# Shaping an antibody Fv against a Shewanella metal-binding protein

The target is a metal-binding protein from Shewanella, or possibly one domain of it: MSDSIHGRNVIKLMKAQNTPQPHQQWLALMAQEFGENAEFHTCRASDMNAAQLVDLFISNGRLTETDAGFEINQCGHCAGKEHAEEGHSHD

The starting binder is an antibody Fv: VH: QVQLVQSGAEVKKPGASVKVSCKAFGYTFTDNLIHWVRQAPGQGLEWVGWILPKIALTNYAQKFQGRVTMTRDTSISTAYMELSRLRSDDTAVYYCAREASGSLALDIWGQGTMVTVSS VL: DIQMTQSPSSVSASVGDRVTIACRASEMIGSELNWYQQRPGKAPQLLIYAASSLQSGVPSRFSGSGSGTDFTLTINSLQPEDFATYYCQQNLKDPITFGGGTKLEIK

Computed backbone of the complex, before any changes:
Amino acid sequence: MSDSIHGRNVIKLMKAQNTPQPHQQWLALMAQEFGENAEFHTCRASDMNAAQLVDLFISNGRLTETDAGFEINQCGHCAGKEHAEEGHSHD
Amino acid sequence: QVQLVQSGAEVKKPGASVKVSCKAFGYTFTDNLIHWVRQAPGQGLEWVGWILPKIALTNYAQKFQGRVTMTRDTSISTAYMELSRLRSDDTAVYYCAREASGSLALDIWGQGTMVTVSS
Amino acid sequence: DIQMTQSPSSVSASVGDRVTIACRASEMIGSELNWYQQRPGKAPQLLIYAASSLQSGVPSRFSGSGSGTDFTLTINSLQPEDFATYYCQQNLKDPITFGGGTKLEIK
């Protein structure tokens, strides 16, 4: 097994898909890209499997539910106003 | 009405454990992180950790690793924080707080639970 | 870890005054900065999120500004219920961290 994969790489994968996906399909795409037993981390948590990371993204609003599945929020932490440069080095 | 309601005050001796409960009302309990934050008398706010109730995923502050356990019972929309091997400097009010989706701010707080540790 | 430094630690003011409270992060946090009010004997309450966004139900005399590392909470036309302790908090990275607090006292 490789080193833990930073969640920003999963964000990149999700943005590249450019379409909403069911929860299970995100897990399949992550297994294909990063390996079936990959472990993940973010600025918020470590030692996660793919399902745990996806659920964390849903809870914090990075993934949002639509009729067609879950899609990545294009703005990340855009609940507030602007993103200042420097300091946005996490997922 | 969205609210978090905590269990009552506890008095403990050093070396004991305490388990504080936090019951959620008015929203879907499993959707949001629940944080635990403590405040020693006359002091500021100190983060203890969080739990994601849907899957029981946790993250603890390093100083509490090995002494804190956060759990939940989704059937009664209740989160728990257990702190073991208590010492006098664990005396504090313990708050639970919900993390809002999107903003990630702590938008709903419980009323607090006073835990007093004295010999 | 990201340290949050508030100043001043306390301030005395009168009803009707304008008060500013500063908060500085030890590294760039963008706009991932929240402000809380804690009245004596009560739980904290969210005032401002994302540096400058007013939480629903919070009076418009409260405002937040800043980005990066330097942030300010402003209270215009201070009211009796505003005598409390104010905390800033960053939510860019875990551990989330709070400033040391600013106690606002009546003159």

The site combines helical target residues, including Gln52, Asp55, Ser59 and Asn60, with loop residues such as Cys43, Arg44, Ala45, Met48 and His90. Every structure and binding verdict here comes from computation rather than experiment.

Binder residues are marked VH or VL and numbered sequentially along each chain, not by an antibody scheme. Each variant is made from the current lead and compared with it. At first that is the starting Fv, which has no reliable modelled position on the target.

## 1. VH p.Leu57His / VL p.Lys93Val

What happens when histidine replaces a CDR-H2 leucine and valine replaces a CDR-L3 lysine? The pair underperforms in silico and is dropped. Neither design docks convincingly, so contacts cannot explain the result, and neither mutation can be singled out.

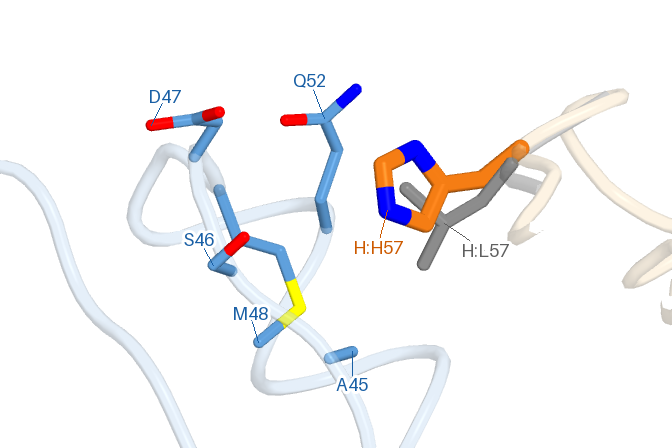
VH p.Leu57His is shown with the old side chain in gray, the new one in orange, and target residues including Ala45, Met48 and Gln52 in blue. These views use one predicted model apiece and draw its polar contacts as dashes; the description keeps to bonds found in a majority of the models.

## 2. VH p.Leu33Ile / VH p.Ser101Gly

How does the Fv respond to a differently branched side chain in CDR-H1 and a glycine in CDR-H3? Predicted affinity falls, and the starting Fv remains the current lead. Glycine removes a hydroxyl and loosens the backbone, but without a dependable complex the cause stays open.

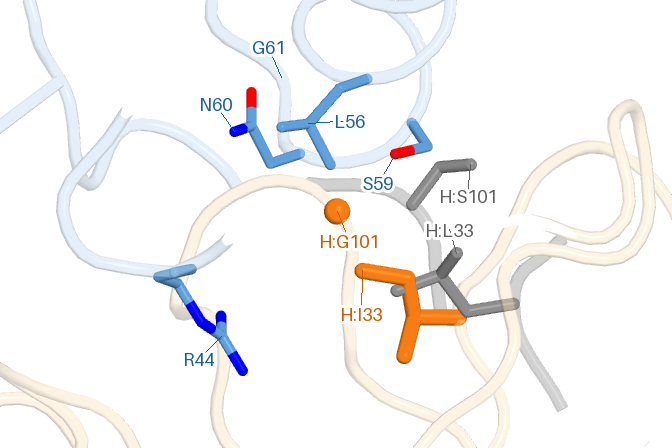
VH p.Leu33Ile / VH p.Ser101Gly appear with target Arg44, Leu56, Ser59, Asn60 and Gly61.

## 3. VL p.Ser31Arg

What does a long, positive side chain do in place of this CDR-L1 serine? It is predicted to be harmless, but brings no clear gain and is not kept. The binder's placement is still too uncertain to assign the arginine a partner.

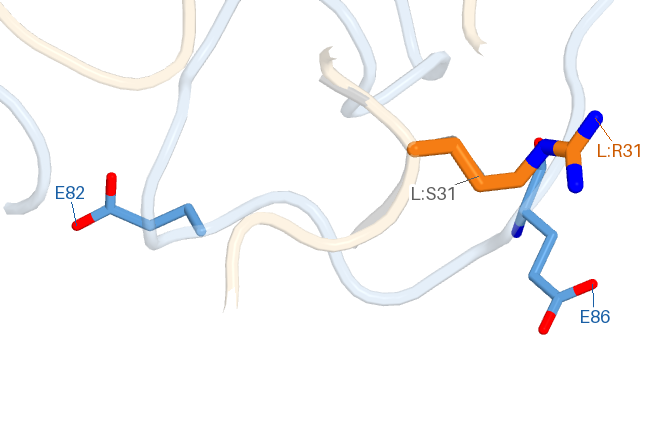
VL p.Ser31Arg is drawn with target Glu82 and Glu86.

## 4. VL p.Lys93Ser

What if the CDR-L3 lysine becomes a small, neutral serine? This variant outperforms the start in silico and becomes the current lead. The Fv now takes a definite position, with VL Ser93 resting against target Cys43. A short side chain probably fits beside this target loop more easily than a long, charged one. Valine is also shorter than lysine, but the second mutation in variant 1 obscures its effect.

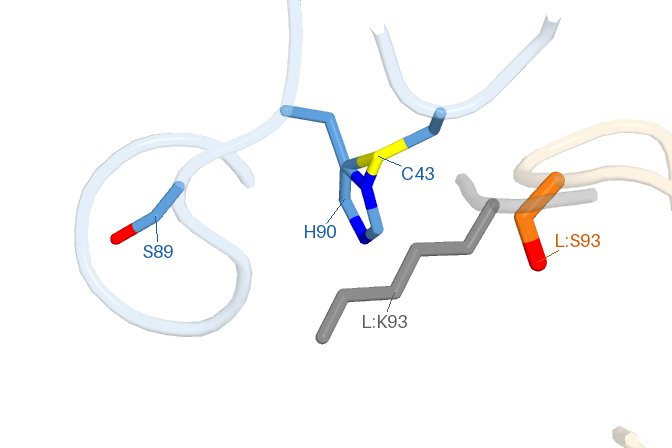
VL p.Lys93Ser is shown with target Cys43, Ser89 and His90.

## 5. VH p.Leu104Asp

What follows from exchanging a CDR-H3 leucine for aspartate? The mutation is predicted to be very damaging and is discarded. VH Leu104 lies against target Asn60, whereas the variant has no trustworthy binding geometry. Aspartate offers less nonpolar surface, and shielding its charge from water is likely to be costly.

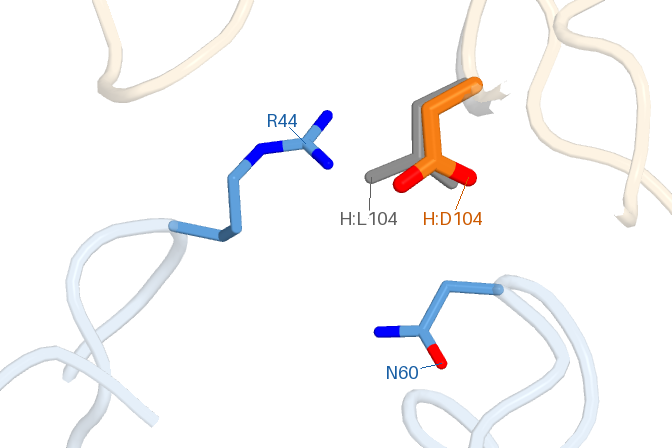
VH p.Leu104Asp is overlaid on the current lead's pose, with target Arg44 and Asn60.

## 6. VH p.Glu99Arg

How does a charge reversal in CDR-H3 play out? Predicted affinity falls steeply, so glutamate stays. VH Glu99 forms a salt bridge with target Arg44, and with arginine the modelled complex becomes uncertain. The likely reason is that attraction gives way to repulsion between positive side chains.

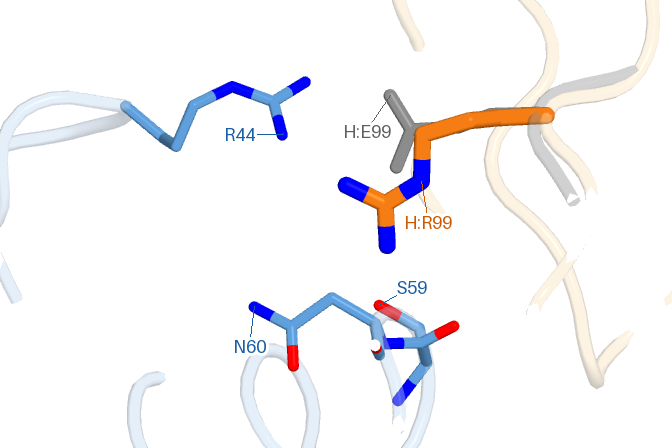
VH p.Glu99Arg is superimposed on the current lead's pose, with target Arg44, Ser59 and Asn60.

## 7. VH p.Gly102Pro / VL p.Met28Ser

What comes of placing proline in CDR-H3 and serine in CDR-L1? The pair is predicted to be tolerated, roughly matching the current lead without replacing it.

VH Gly102 makes a backbone-to-backbone hydrogen bond with target Asn60, while proline, which has no amide hydrogen, only grazes that residue. The backbone hydrogen bond from VL Met28 to target His88 likewise fades to a marginal contact. However, the binder shifts, and VH Ser101 gains a hydrogen bond to the backbone of target Gly61, which may offset the losses.

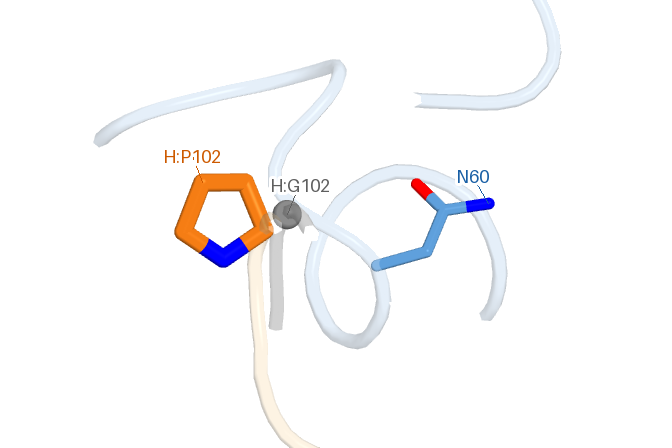
VH p.Gly102Pro is drawn with target Asn60.

## 8. VH p.Lys54Asn / VL p.Met28Ser

What if that CDR-L1 serine is paired with an asparagine in CDR-H2? This variant underperforms badly in silico and is set aside. In the current lead, VH Lys54 both leans on target Asp55 and forms a salt bridge with it, while the VL Met28 backbone bonds to target His88. The variant cannot be placed reliably. Losing the charge pair is the likelier cause, since variant 7 accommodates the same VL mutation.

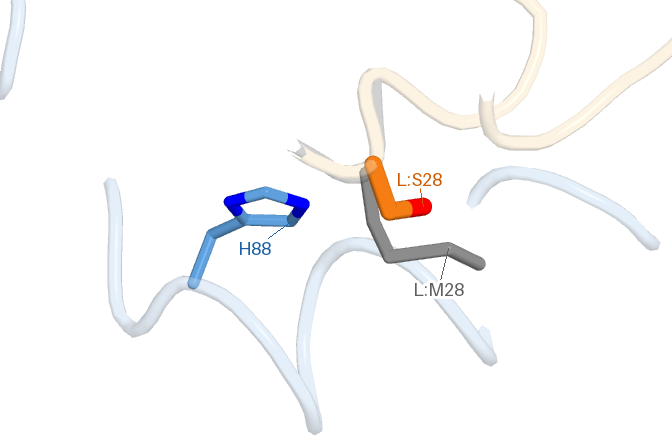
VL p.Met28Ser is overlaid on the current lead's pose, with target His88.

## 9. VH p.Gly102Tyr / VL p.Ser93Ile

How do larger side chains fare in CDR-H3 and CDR-L3? Together they are predicted to be very harmful, and neither is kept. VH Gly102 bonds to the backbone of target Asn60 and VL Ser93 touches target Cys43, but their replacements leave no credible arrangement to inspect. Crowding at either position is plausible, though the pair cannot reveal which.

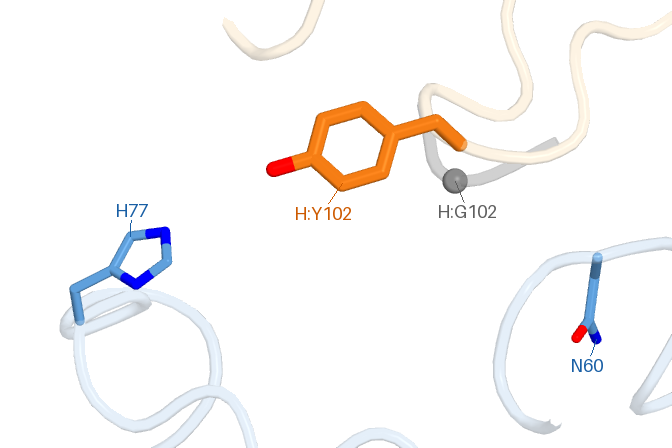
VH p.Gly102Tyr is placed on the current lead's pose, with target Asn60 and His77.

## 10. VH p.Ile55His

What is the effect of histidine in place of this CDR-H2 isoleucine? Predicted affinity falls sharply, and the current lead stands. VH Ile55 nestles against target Gln52 and Asp55, about a helical turn apart, while the variant's docking is unresolved. Even polar residues offer carbon atoms for packing, and an aliphatic side chain may fit them better than a flat, polar ring.

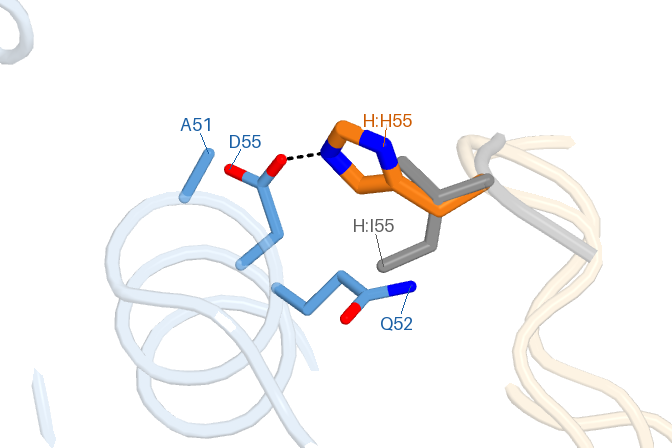
VH p.Ile55His appears with target Ala51, Gln52 and Asp55.

## 11. VH p.Ser101Thr / VL p.Ile96Met

What do a threonine in CDR-H3 and a methionine in CDR-L3 do together? They are predicted to be advantageous, and both pass into the current lead.

VH Thr101 preserves serine's hydrogen bond to the backbone of target Ser59. VL Met96 reaches target Arg44, whereas isoleucine has no lasting contact with the target. Meanwhile, VH Trp50 loses its packing with target Arg44, as does VL Leu92 with target His88. Methionine's longer, flexible chain may suit the arginine, but the gain belongs to the pair.

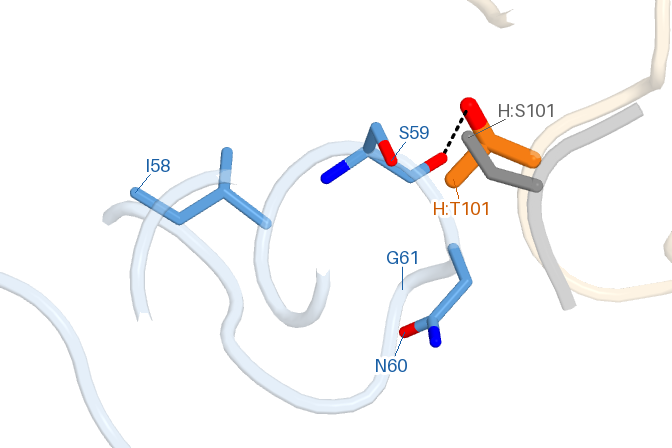
VH p.Ser101Thr is shown with target Ile58, Ser59, Asn60 and Gly61.

## 12. VH p.Trp50Tyr

What happens when one aromatic residue replaces another in CDR-H2? The exchange is predicted to be severely damaging, so tryptophan stays. VH Trp50 sits against target Ala45, and the tyrosine variant has no well-defined position. Its smaller ring may fail to fill the same space or to support neighbouring binder loops.

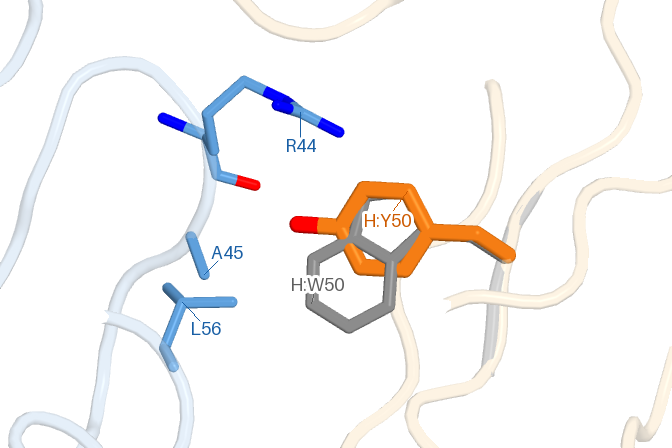
VH p.Trp50Tyr is superimposed on the current lead's pose, with target Arg44, Ala45 and Leu56.

## 13. VL p.Asp94Ser

Where does swapping a CDR-L3 aspartate for serine leave the design? Predicted affinity rises, making this variant the current lead.

VL Asp94 has a salt bridge with target Arg44. Serine gives that up but keeps both the packing against Arg44 and the backbone-to-backbone hydrogen bond with target Cys43. Elsewhere, the VH Asp31 backbone gains a hydrogen bond to target Ser59, and VL Ser93 recovers a lapsed contact with target Cys43. VH Asn59 loses its hydrogen bond to the backbone of target Arg44. Since VH Glu99 also pairs with that arginine, the extra charge may be worth less than an adjusted fit.

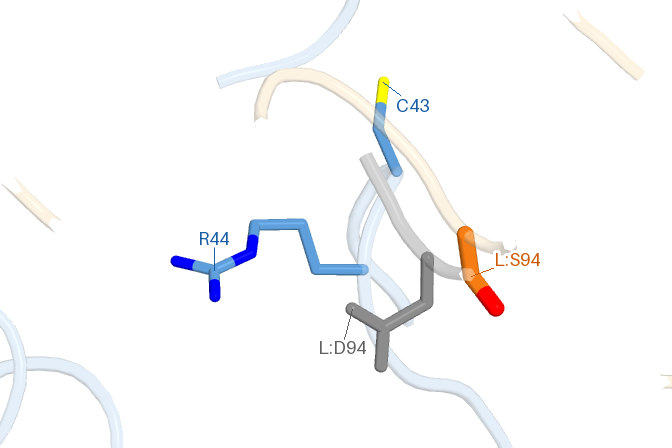
VL p.Asp94Ser is drawn with target Cys43 and Arg44.

## 14. VH p.Thr101His

How does histidine compare with threonine in CDR-H3? It underperforms by a wide margin in silico and is not adopted. Histidine keeps the hydrogen bond to the backbone of target Ser59 and even adds packing against that residue, so the contacts do not explain the drop. The ring may be awkward to accommodate here.

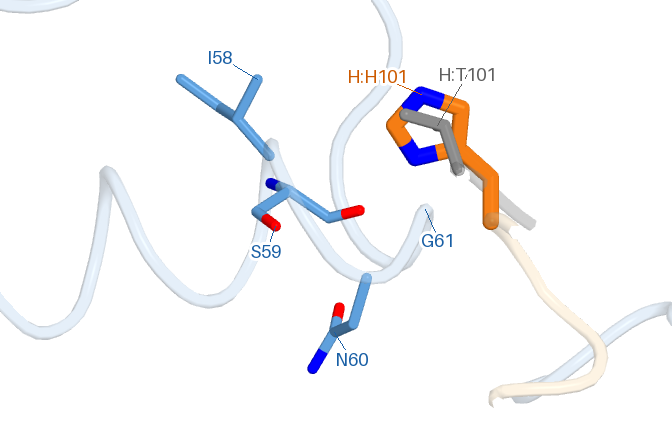
VH p.Thr101His appears with target Ile58, Ser59, Asn60 and Gly61.

## 15. VL p.Met28Ser

What does this CDR-L1 mutation do alone? Predicted affinity is about unchanged, and the current lead keeps methionine. In this background, neither residue holds a persistent contact with the target. That strengthens the case against VH p.Lys54Asn in variant 8, although the surrounding design differs.

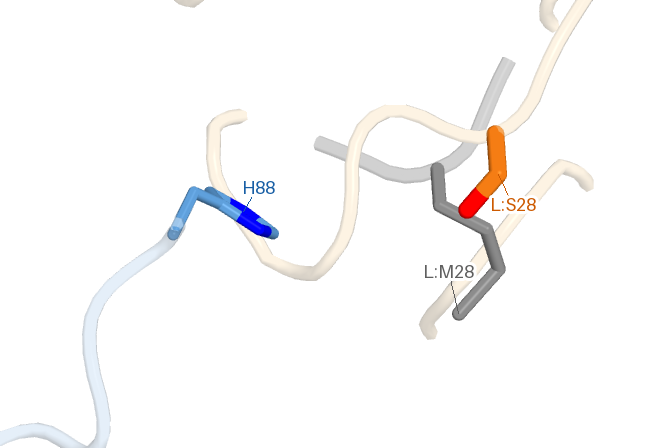
VL p.Met28Ser is shown with target His88.

## The resulting design

The best design overall is variant 13, which far outperforms the start in silico, with moderate confidence in its modelled interface. It carries VH p.Ser101Thr / VL p.Lys93Ser / VL p.Asp94Ser / VL p.Ile96Met.

Its sequence is: VH: QVQLVQSGAEVKKPGASVKVSCKAFGYTFTDNLIHWVRQAPGQGLEWVGWILPKIALTNYAQKFQGRVTMTRDTSISTAYMELSRLRSDDTAVYYCAREATGSLALDIWGQGTMVTVSS VL: DIQMTQSPSSVSASVGDRVTIACRASEMIGSELNWYQQRPGKAPQLLIYAASSLQSGVPSRFSGSGSGTDFTLTINSLQPEDFATYYCQQNLSSPMTFGGGTKLEIK

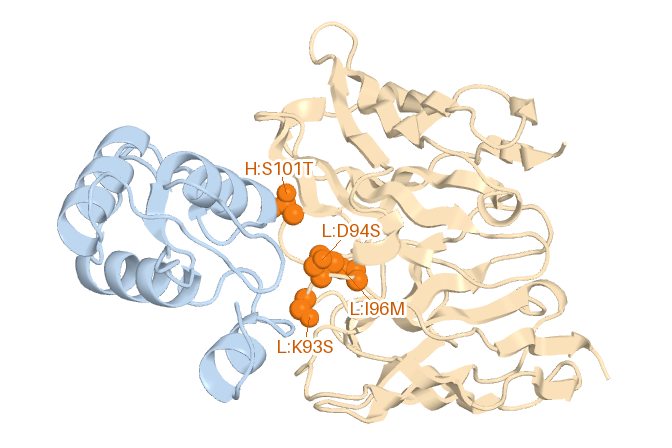
The whole final complex shows the target in pale blue and the binder in pale orange, with side chains that differ from the start as orange spheres.

## What this target wants from a binder

The predictions favor opposite charges at specific places: VH Glu99 facing target Arg44, and probably VH Lys54 facing target Asp55. Around them they favor nonpolar packing, with VH Trp50 on target Ala45, VH Ile55 on target Gln52 and Asp55, and VH Leu104 on target Asn60. VH Leu52, VH Leu57 and VL Leu92 extend that surface, though none is tested alone.

Beside target Cys43 and Arg44, the predictions prefer small, neutral serines at VL 93 and 94, even at the cost of a salt bridge. They also favor the combination of flexible VL Met96 against target Arg44 and compact VH Thr101 bonding to the backbone of target Ser59.

They argue against a positive charge at VH 99, a negative one at VH 104, histidine at VH 55 or 101, tyrosine at VH 50, and enlarging VH 102 and VL 93 together.